# Shaping a minibinder against Vgr related protein

A tryptophan in a loop of Vgr related protein marks the target site, flanked by a second tryptophan, a proline and a phenylalanine. The binder is a 66-residue minibinder with three helices. Every structure and binding effect here is computed rather than measured.

Target sequence: MNGRKLTDREIDICRSLFGDAINYSQVQVFNQKWWPFQPRNITMAPDGNLWFHPDSGLFCDSFCGSSAIMRGHFVHEMVHVWQHQSGIFLPLARHPFCRYDYKLVPGKNFASYGIEQQAEIVSHIYLLKQGLKLKNRYILKQYDGLLPFEIKKALVTG

Starting binder: MTVKEKFLIYMQDLFDKLDVAENPEDVVTDEMFMKIMKFASQMDDEEVMRYMKKYEEEYLKRKKEQ

The predicted pose of the binder on its target:
């Protein structure tokens, strides 16, 4: 069974953060286990696609129609897709043994944060852009210049 | 021990338990699976994929023969 493609609206969300750093046409989203022994709450991405356990409740037909929190989770998973397309092997889309919490350090490169910290940073930027407040109390300005994709600004033409 | 040797030890332990379990979900906990994947993330990805598929195929063959 083939997975579903990203919807146009899901791609729009991702482009606002990643730009063209992700090859979106290569990405499929499966509401099925990649490996028969995949635990219920573990999403896997061993091939650059997203494989949701059918009993997890995490799969959506389109994340753009879900809550801002669920869209943030989708953005988090798409960071792992980007990491895979960049040559990083990530059999798990979420790693409970990796550090998720982070402290922003002025001048620290995005790549110097851990794999899950990177995903949380991008997800948090998305949530802030949606008008939500973070538990860590960071505000959007504190993330200025951090993302390697750059939040694209409108260019003045002509 | 190397990362690969640790991975294989945990994989074998998991499948030894799966072989005697009535319900695989009782054996394959988030914690156990994540320990295996922690080592897998430090290995060659094609090799990890081959091992995961090999263990799955041999397990299914053993269960079919029961």
């Amino acid at each position: 069974m083939n997975g579903r493609k990203l919807t146009d609206r899901e791609i729009d969300i991702c482009r606002s953060l990643f730009g063209d750093a992700i090859n979106y046409s290569q990405v499929q989203v499966f509401n099925q286990k990649w490996w028969p022994f995949q635990p219920r709450n573990i999403t896997m991405a061993p091939d650059g696609n997203l494989w949701f356990h059918p009993d997890s409740g995490l799969f959506c037909d389109s994340f753009c129609g879900s809550s801002a929190i669920m869209r943030g989770h989708f953005v988090h998973e798409m960071v792992h897709v980007w990491q895979h397309q960049s040559g990083i092997f990530l059999p798990l889309a979420r790693h409970p043994f990796c550090r998720y919490d982070y402290k922003l350090v002025p001048g620290k490169n995005f790549a110097s944060y851990g794999i899950e910290q990177q995903a949380e940073i991008v997800s948090h930027i998305y949530l802030l852009k949606q008008g939500l407040k973070l538990k860590n109390r960071y505000i959007l300005k504190q993330y200025d210049g951090l993302l390697p994709f750059e939040i694209k600004k409108a260019l003045v033409t002509g | 021990m190397t990362v690969k040797e640790k991975f294989l030890i945990y994989m074998q332990d998991l499948f030894d338990k799966l072989d005697v379990a009535e319900n695989p979900e009782d054996v394959v906990t988030d914690e156990m699976f994540m320990k295996i994947m922690k080592f897998a993330s430090q290995m060659d990805d094609e090799e990890v994929m081959r091992y995961m598929k090999k263990y799955e195929e041999e397990y299914l063959k053993r269960k079919k023969e029961q």

That tryptophan is the target's W35. The starting binder lies against it and neighboring loop residues, including F37, I42, F89 and L92. Each variant changes the running best binder and is compared with it.

## E to S at position 56

Serine in this helix 3 position ranks higher than glutamate. E56 packs against the target's P36 and F37; S56 keeps those contacts and also touches and hydrogen-bonds to the target's W35. A short, uncharged polar side chain probably fits this aromatic loop more closely. This variant becomes the running best.

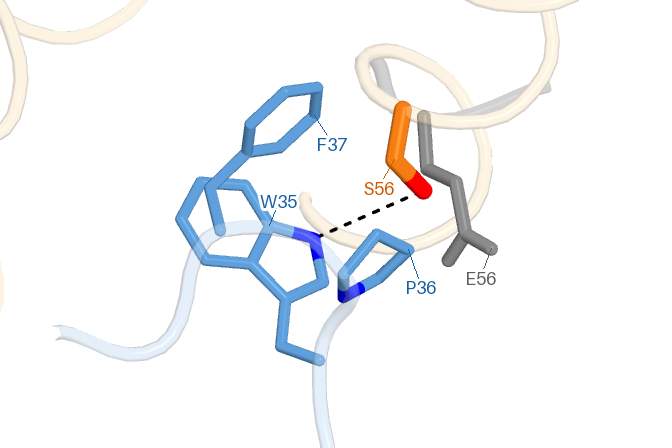
E to S at position 56 beside the target's W35, P36 and F37, with the old side chain gray, the new one orange and target residues blue. Dashes in these pictures mark polar contacts in a single prediction; the description keeps to bonds found in a majority of the models.

## F to E at position 33

Computed binding drops sharply with glutamate. F33, in helix 2, rests against the target's W35, P39, I42 and M44, whereas the variant has no reliable placement. Burying a charge among these nonpolar residues is probably costly.

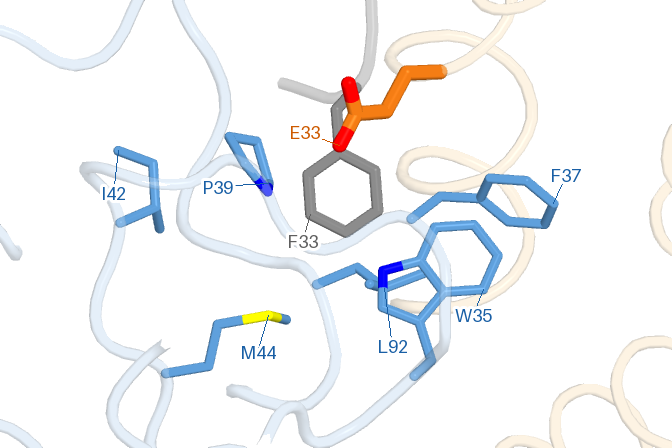
F to E at position 33, with the target's W35, P39, I42 and M44.

## K to P at position 53

Proline brings a large predicted loss. K53 has no steady target contact, yet the modelled complex becomes uncertain. Proline lacks the backbone NH that helices rely on, so it may distort helix 3.

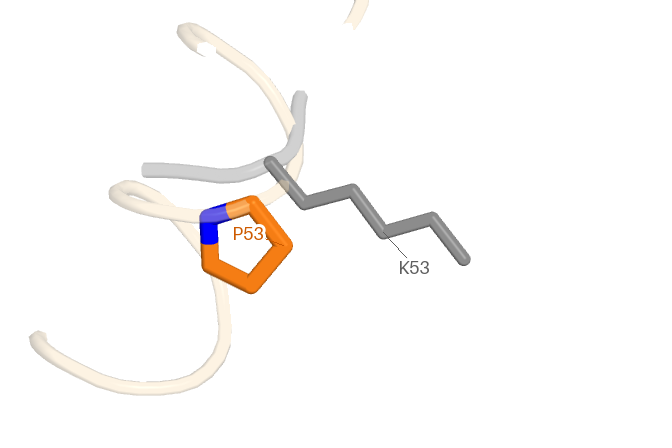
K to P at position 53, with no target residue near enough to draw.

## M to Y at position 37

This variant ranks far lower. The binder's M37 reaches from helix 2 to the target's L92, and with tyrosine no dependable arrangement emerges. A rigid ring may not fit where flexible methionine does.

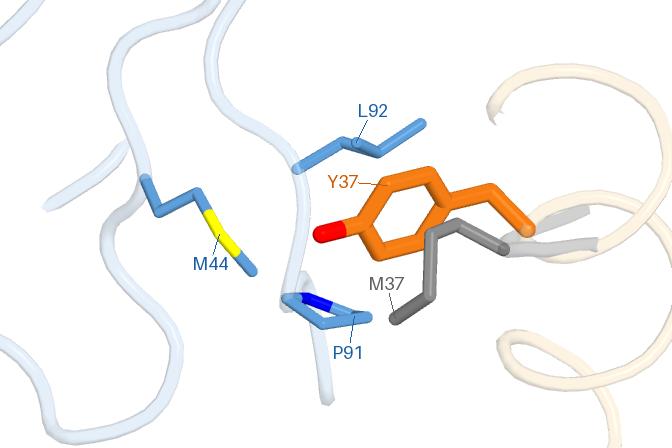
M to Y at position 37, overlaid on the earlier pose near the target's M44, P91 and L92.

## P to Y at position 24, D to H at position 30, M to F at position 52

Together these changes lower predicted affinity. Beforehand, the binder's loop residue P24 grazes the target's F37, and D30 in helix 2 touches the target's I42. In helix 3, M52 lies against the target's W34 and W35, making a backbone hydrogen bond with the latter. The new placement is uncertain, and no single change can be blamed.

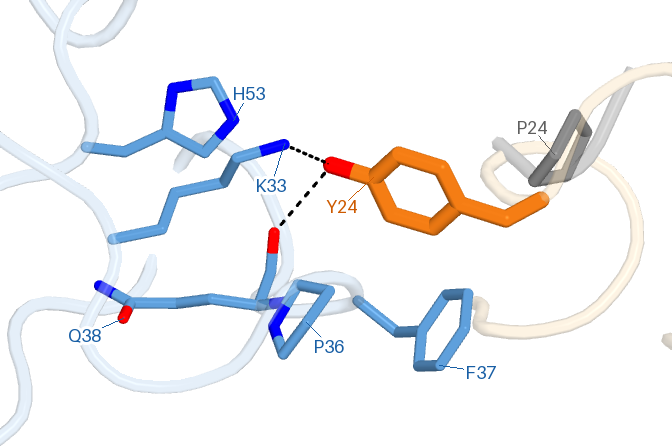
P to Y at position 24, near the target's P36, F37 and Q38.

## M to L at position 52, S to L at position 56

The two leucines are predicted to be very harmful. They replace binder residues that both contact the target's W35, and the variant finds no convincing fit. Branched side chains may crowd the tryptophan, though either change could be responsible.

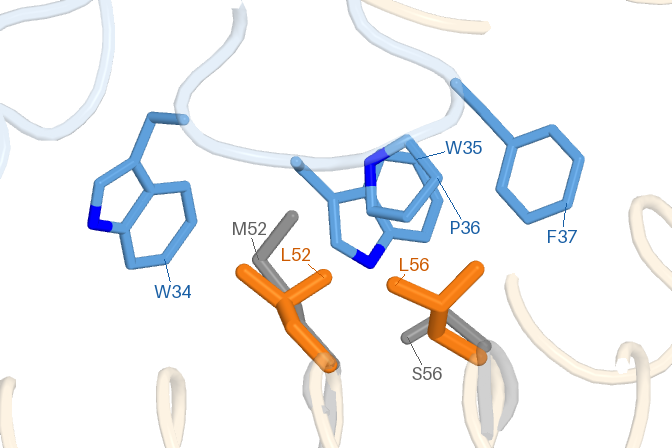
Leucines at positions 52 and 56, overlaid on the earlier pose by the target's W34, W35, P36 and F37.

## M to I at position 52, S to R at position 56

This pair ranks much lower, and its contacts cannot be trusted. Isoleucine branches close to the backbone, while arginine puts a long, charged chain where serine hydrogen-bonds to the target's W35. Either could disturb the fit.

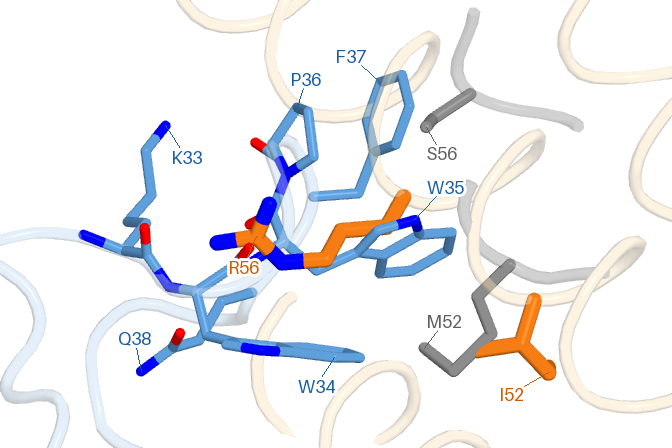
Isoleucine at 52 and arginine at 56, overlaid on the earlier pose by the target's W34, W35, P36 and F37.

## F to M at position 15, F to I at position 33, K to F at position 53

Computed binding goes down steeply. The binder's F15 and F33 both meet the target's W35, while K53 has no steady partner. Losing both rings may explain why the complex is poorly defined, but the three effects cannot be separated.

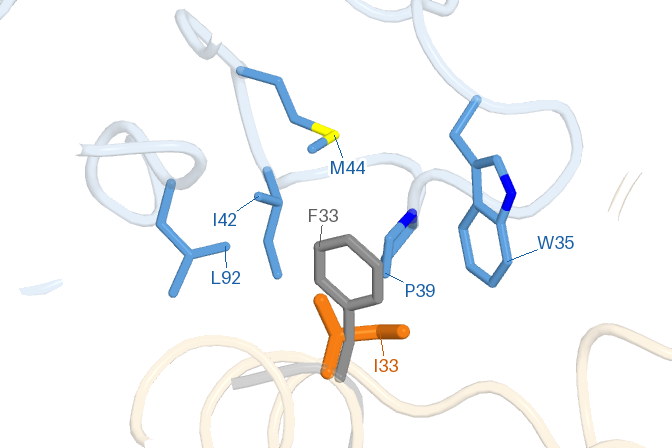
F to I at position 33, overlaid on the earlier pose among the target's W35, P39, I42 and M44.

## F to Y at position 33

Tyrosine causes a large predicted loss. It adds only a hydroxyl to the ring that meets the target's W35, P39, I42 and M44, yet the binder's placement becomes unreliable. Alongside the glutamate result, this suggests a snug pocket that disfavors polar groups.

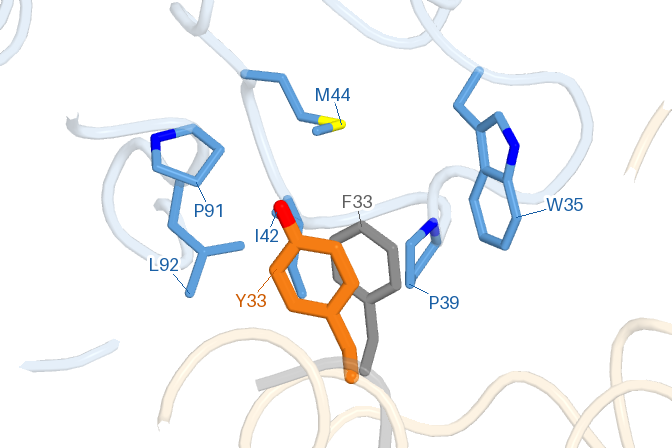
F to Y at position 33, overlaid on the earlier pose among the target's W35, P39, I42 and M44.

## F to V at position 15

With valine, the design ranks lower. F15, in helix 1, spans the target's W35 and F37, but V15 reaches only F37. The binder shifts: its L14, V28 and L60 pick up the target's F37, P39 and P36, respectively, while its S56 stops packing against W35. The new contacts apparently cannot replace the ring.

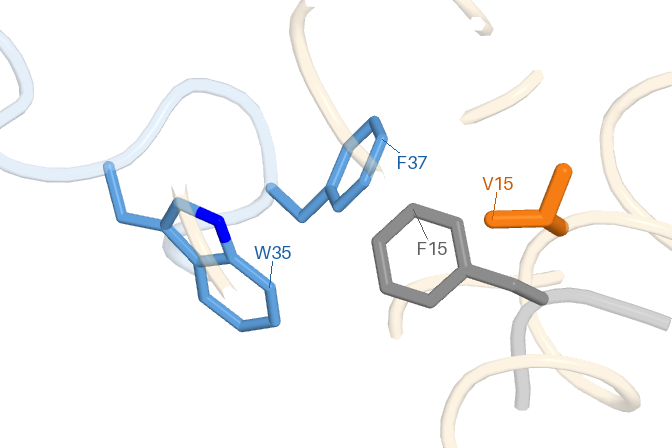
F to V at position 15, with the target's W35 and F37.

## K to N at position 53

Asparagine is predicted to be harmless, leaving the ranking about the same. Neither side chain touches the target steadily, which supports the idea that proline's cost comes from the backbone. The running best keeps lysine.

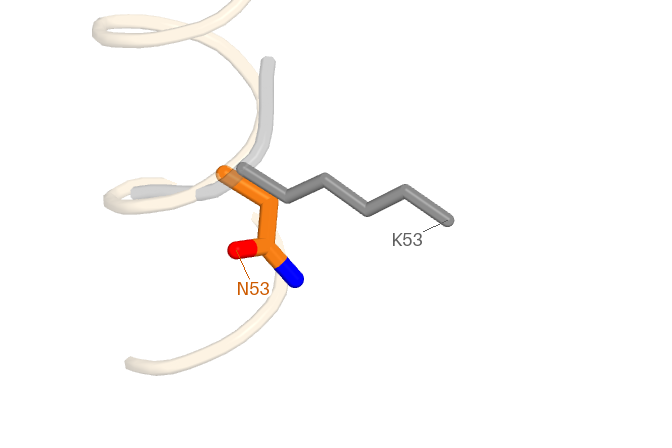
K to N at position 53, with no target residue within drawing range.

## S to M at position 56

Predicted affinity is much lower with methionine. It cannot reproduce serine's hydroxyl bond to the target's W35, and the modelled fit is doubtful. Glutamate, and the paired variants carrying leucine or arginine, also trail serine, suggesting that small size matters here.

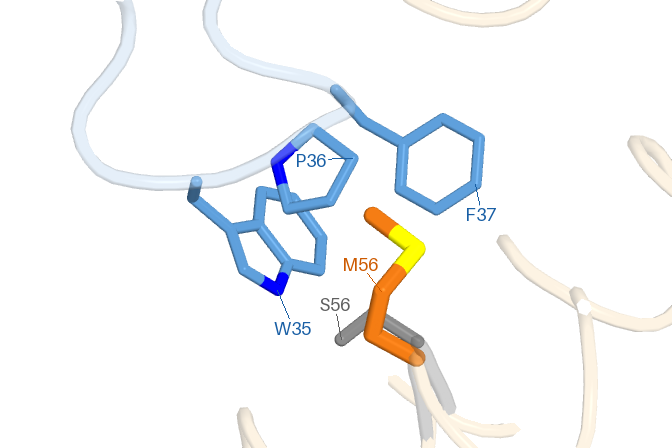
S to M at position 56, overlaid on the earlier pose beside the target's W35, P36 and F37.

## F to M at position 15

On its own, this change is predicted to be harmful. The packing of F15 against the target's W35 and F37 gives way to an uncertain placement. Methionine and valine are both hydrophobic, so the ring's broad, flat face probably matters too.

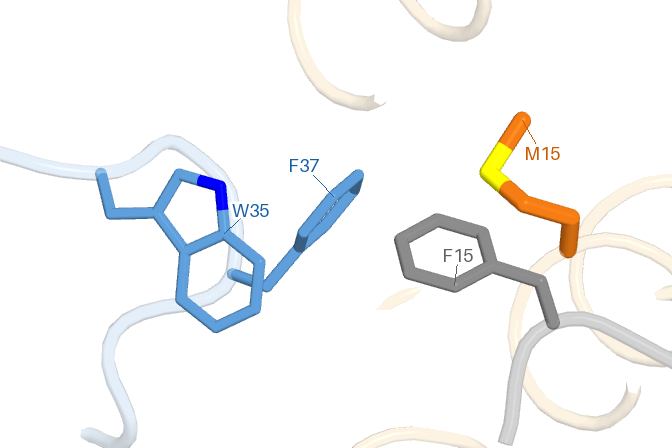
F to M at position 15, next to the target's W35 and F37.

## D to Y at position 45, M to V at position 49

These helix 3 changes give a predicted gain. D45 touches only the target's F89, whereas Y45 also reaches its P46 and D47. V49 keeps methionine's contact with the target's W34 but gives up P46. The ring may fill space that valine vacates, although neither change is tested alone. Both carry forward.

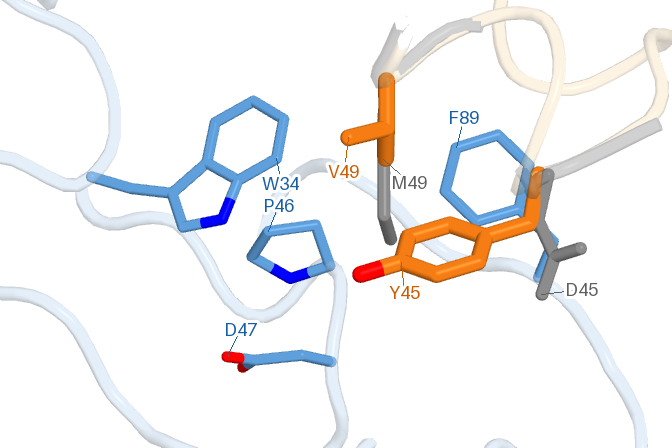
D to Y at position 45 and M to V at position 49, with the target's W34, P46, D47 and F89.

## M to F at position 34

Computed binding goes up greatly. In helix 2, phenylalanine meets the same target residues as methionine, I42, L92 and P96, while the binder's F33 loses touch with L92. The contacts alone do not explain the gain, though a rigid ring may cover this nonpolar patch better. This is the new running best.

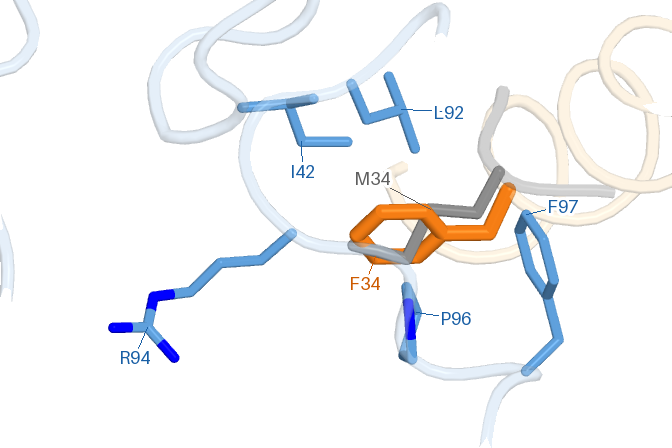
M to F at position 34, facing the target's I42, L92 and P96.

## F to Y at position 34, A to F at position 40, E to D at position 58

The combination ranks higher and carries forward. The binder's Y34 keeps the phenylalanine's partners and adds the target's F97. In helix 2, alanine at 40 only brushes the target's F89, while F40 settles against its P91. Position 58, in helix 3, has no steady contact either way.

Elsewhere, the binder's I36 and M37 gain the target's W35 and M44, respectively, and its Y45 hydrogen-bonds to the target's P46 backbone. The binder's S41 and V48 lose the target's P91 and F89. Broader aromatic coverage may explain the gain, but the credit cannot be divided.

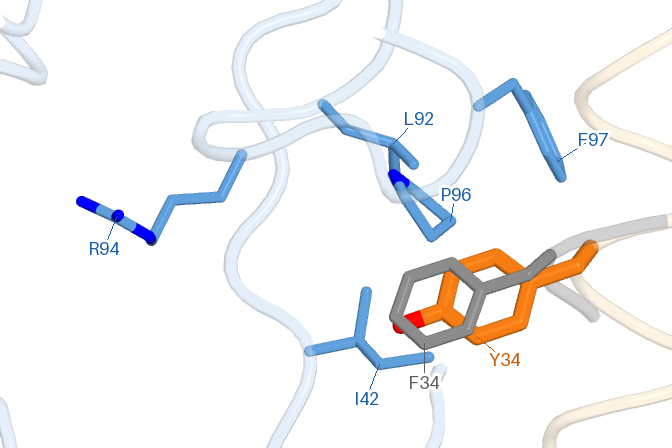
F to Y at position 34, with the target's I42, L92, P96 and F97.

## Y to M at position 34, F to A at position 40, D to L at position 58

This variant ranks far lower. The binder's M34 touches the target's H95 instead of I42, L92, P96 and F97. A40 gives up the target's P91 and scarcely reaches F89, while L58 makes no steady contact. The binder's I36, M37 and K38 also lose target contacts. Removing both rings is the likely cause, though leucine may contribute.

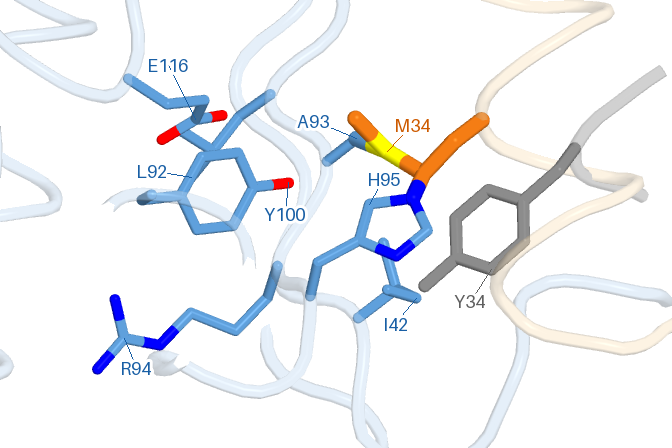
Y to M at position 34, near the target's I42, L92 and H95.

## F to M at position 40

Methionine lowers predicted affinity. It still packs against the target's P91, but the binder's Y45 loses a hydrogen bond to the target's L90 backbone. A flat ring may sit better on proline and help keep Y45 in place. The running best keeps F40.

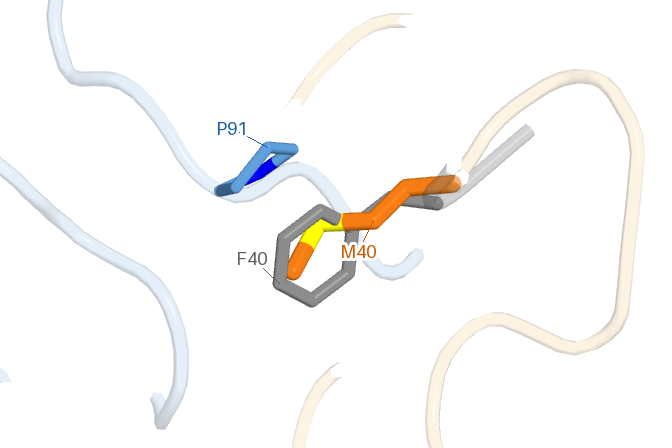
F to M at position 40, against the target's P91.

## The final design and the target's preferences

The best design overall carries Y34, F40, Y45, V49, S56 and D58 in place of the starting residues. It ranks far higher than the start, with a confidently predicted interface.

Final binder: MTVKEKFLIYMQDLFDKLDVAENPEDVVTDEMFYKIMKFFSQMDYEEVVRYMKKYSEDYLKRKKEQ

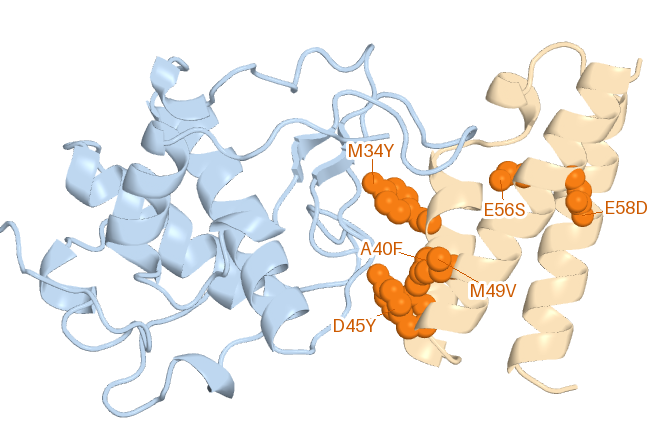
The final complex, with the target pale blue, the binder pale orange and changed side chains as orange spheres.

The predictions favor enclosing the target's W35 with phenylalanines at binder positions 15 and 33 and a small hydrogen-bonding serine at 56. The binder's M52 completes this group, although its replacements are tested only in combinations.

Around the target's other loops, they favor aromatic rings: phenylalanine or tyrosine at binder position 34 against I42, L92 and P96, and phenylalanine at 40 against P91. Tyrosine at 45, introduced alongside valine at 49, packs against the target's F89 and hydrogen-bonds to its P46 and L90 backbones.

The computed results argue against polar groups at binder position 33, smaller or more flexible side chains at 15, long ones at 56, tyrosine in place of methionine at 37, and proline at 53 within helix 3.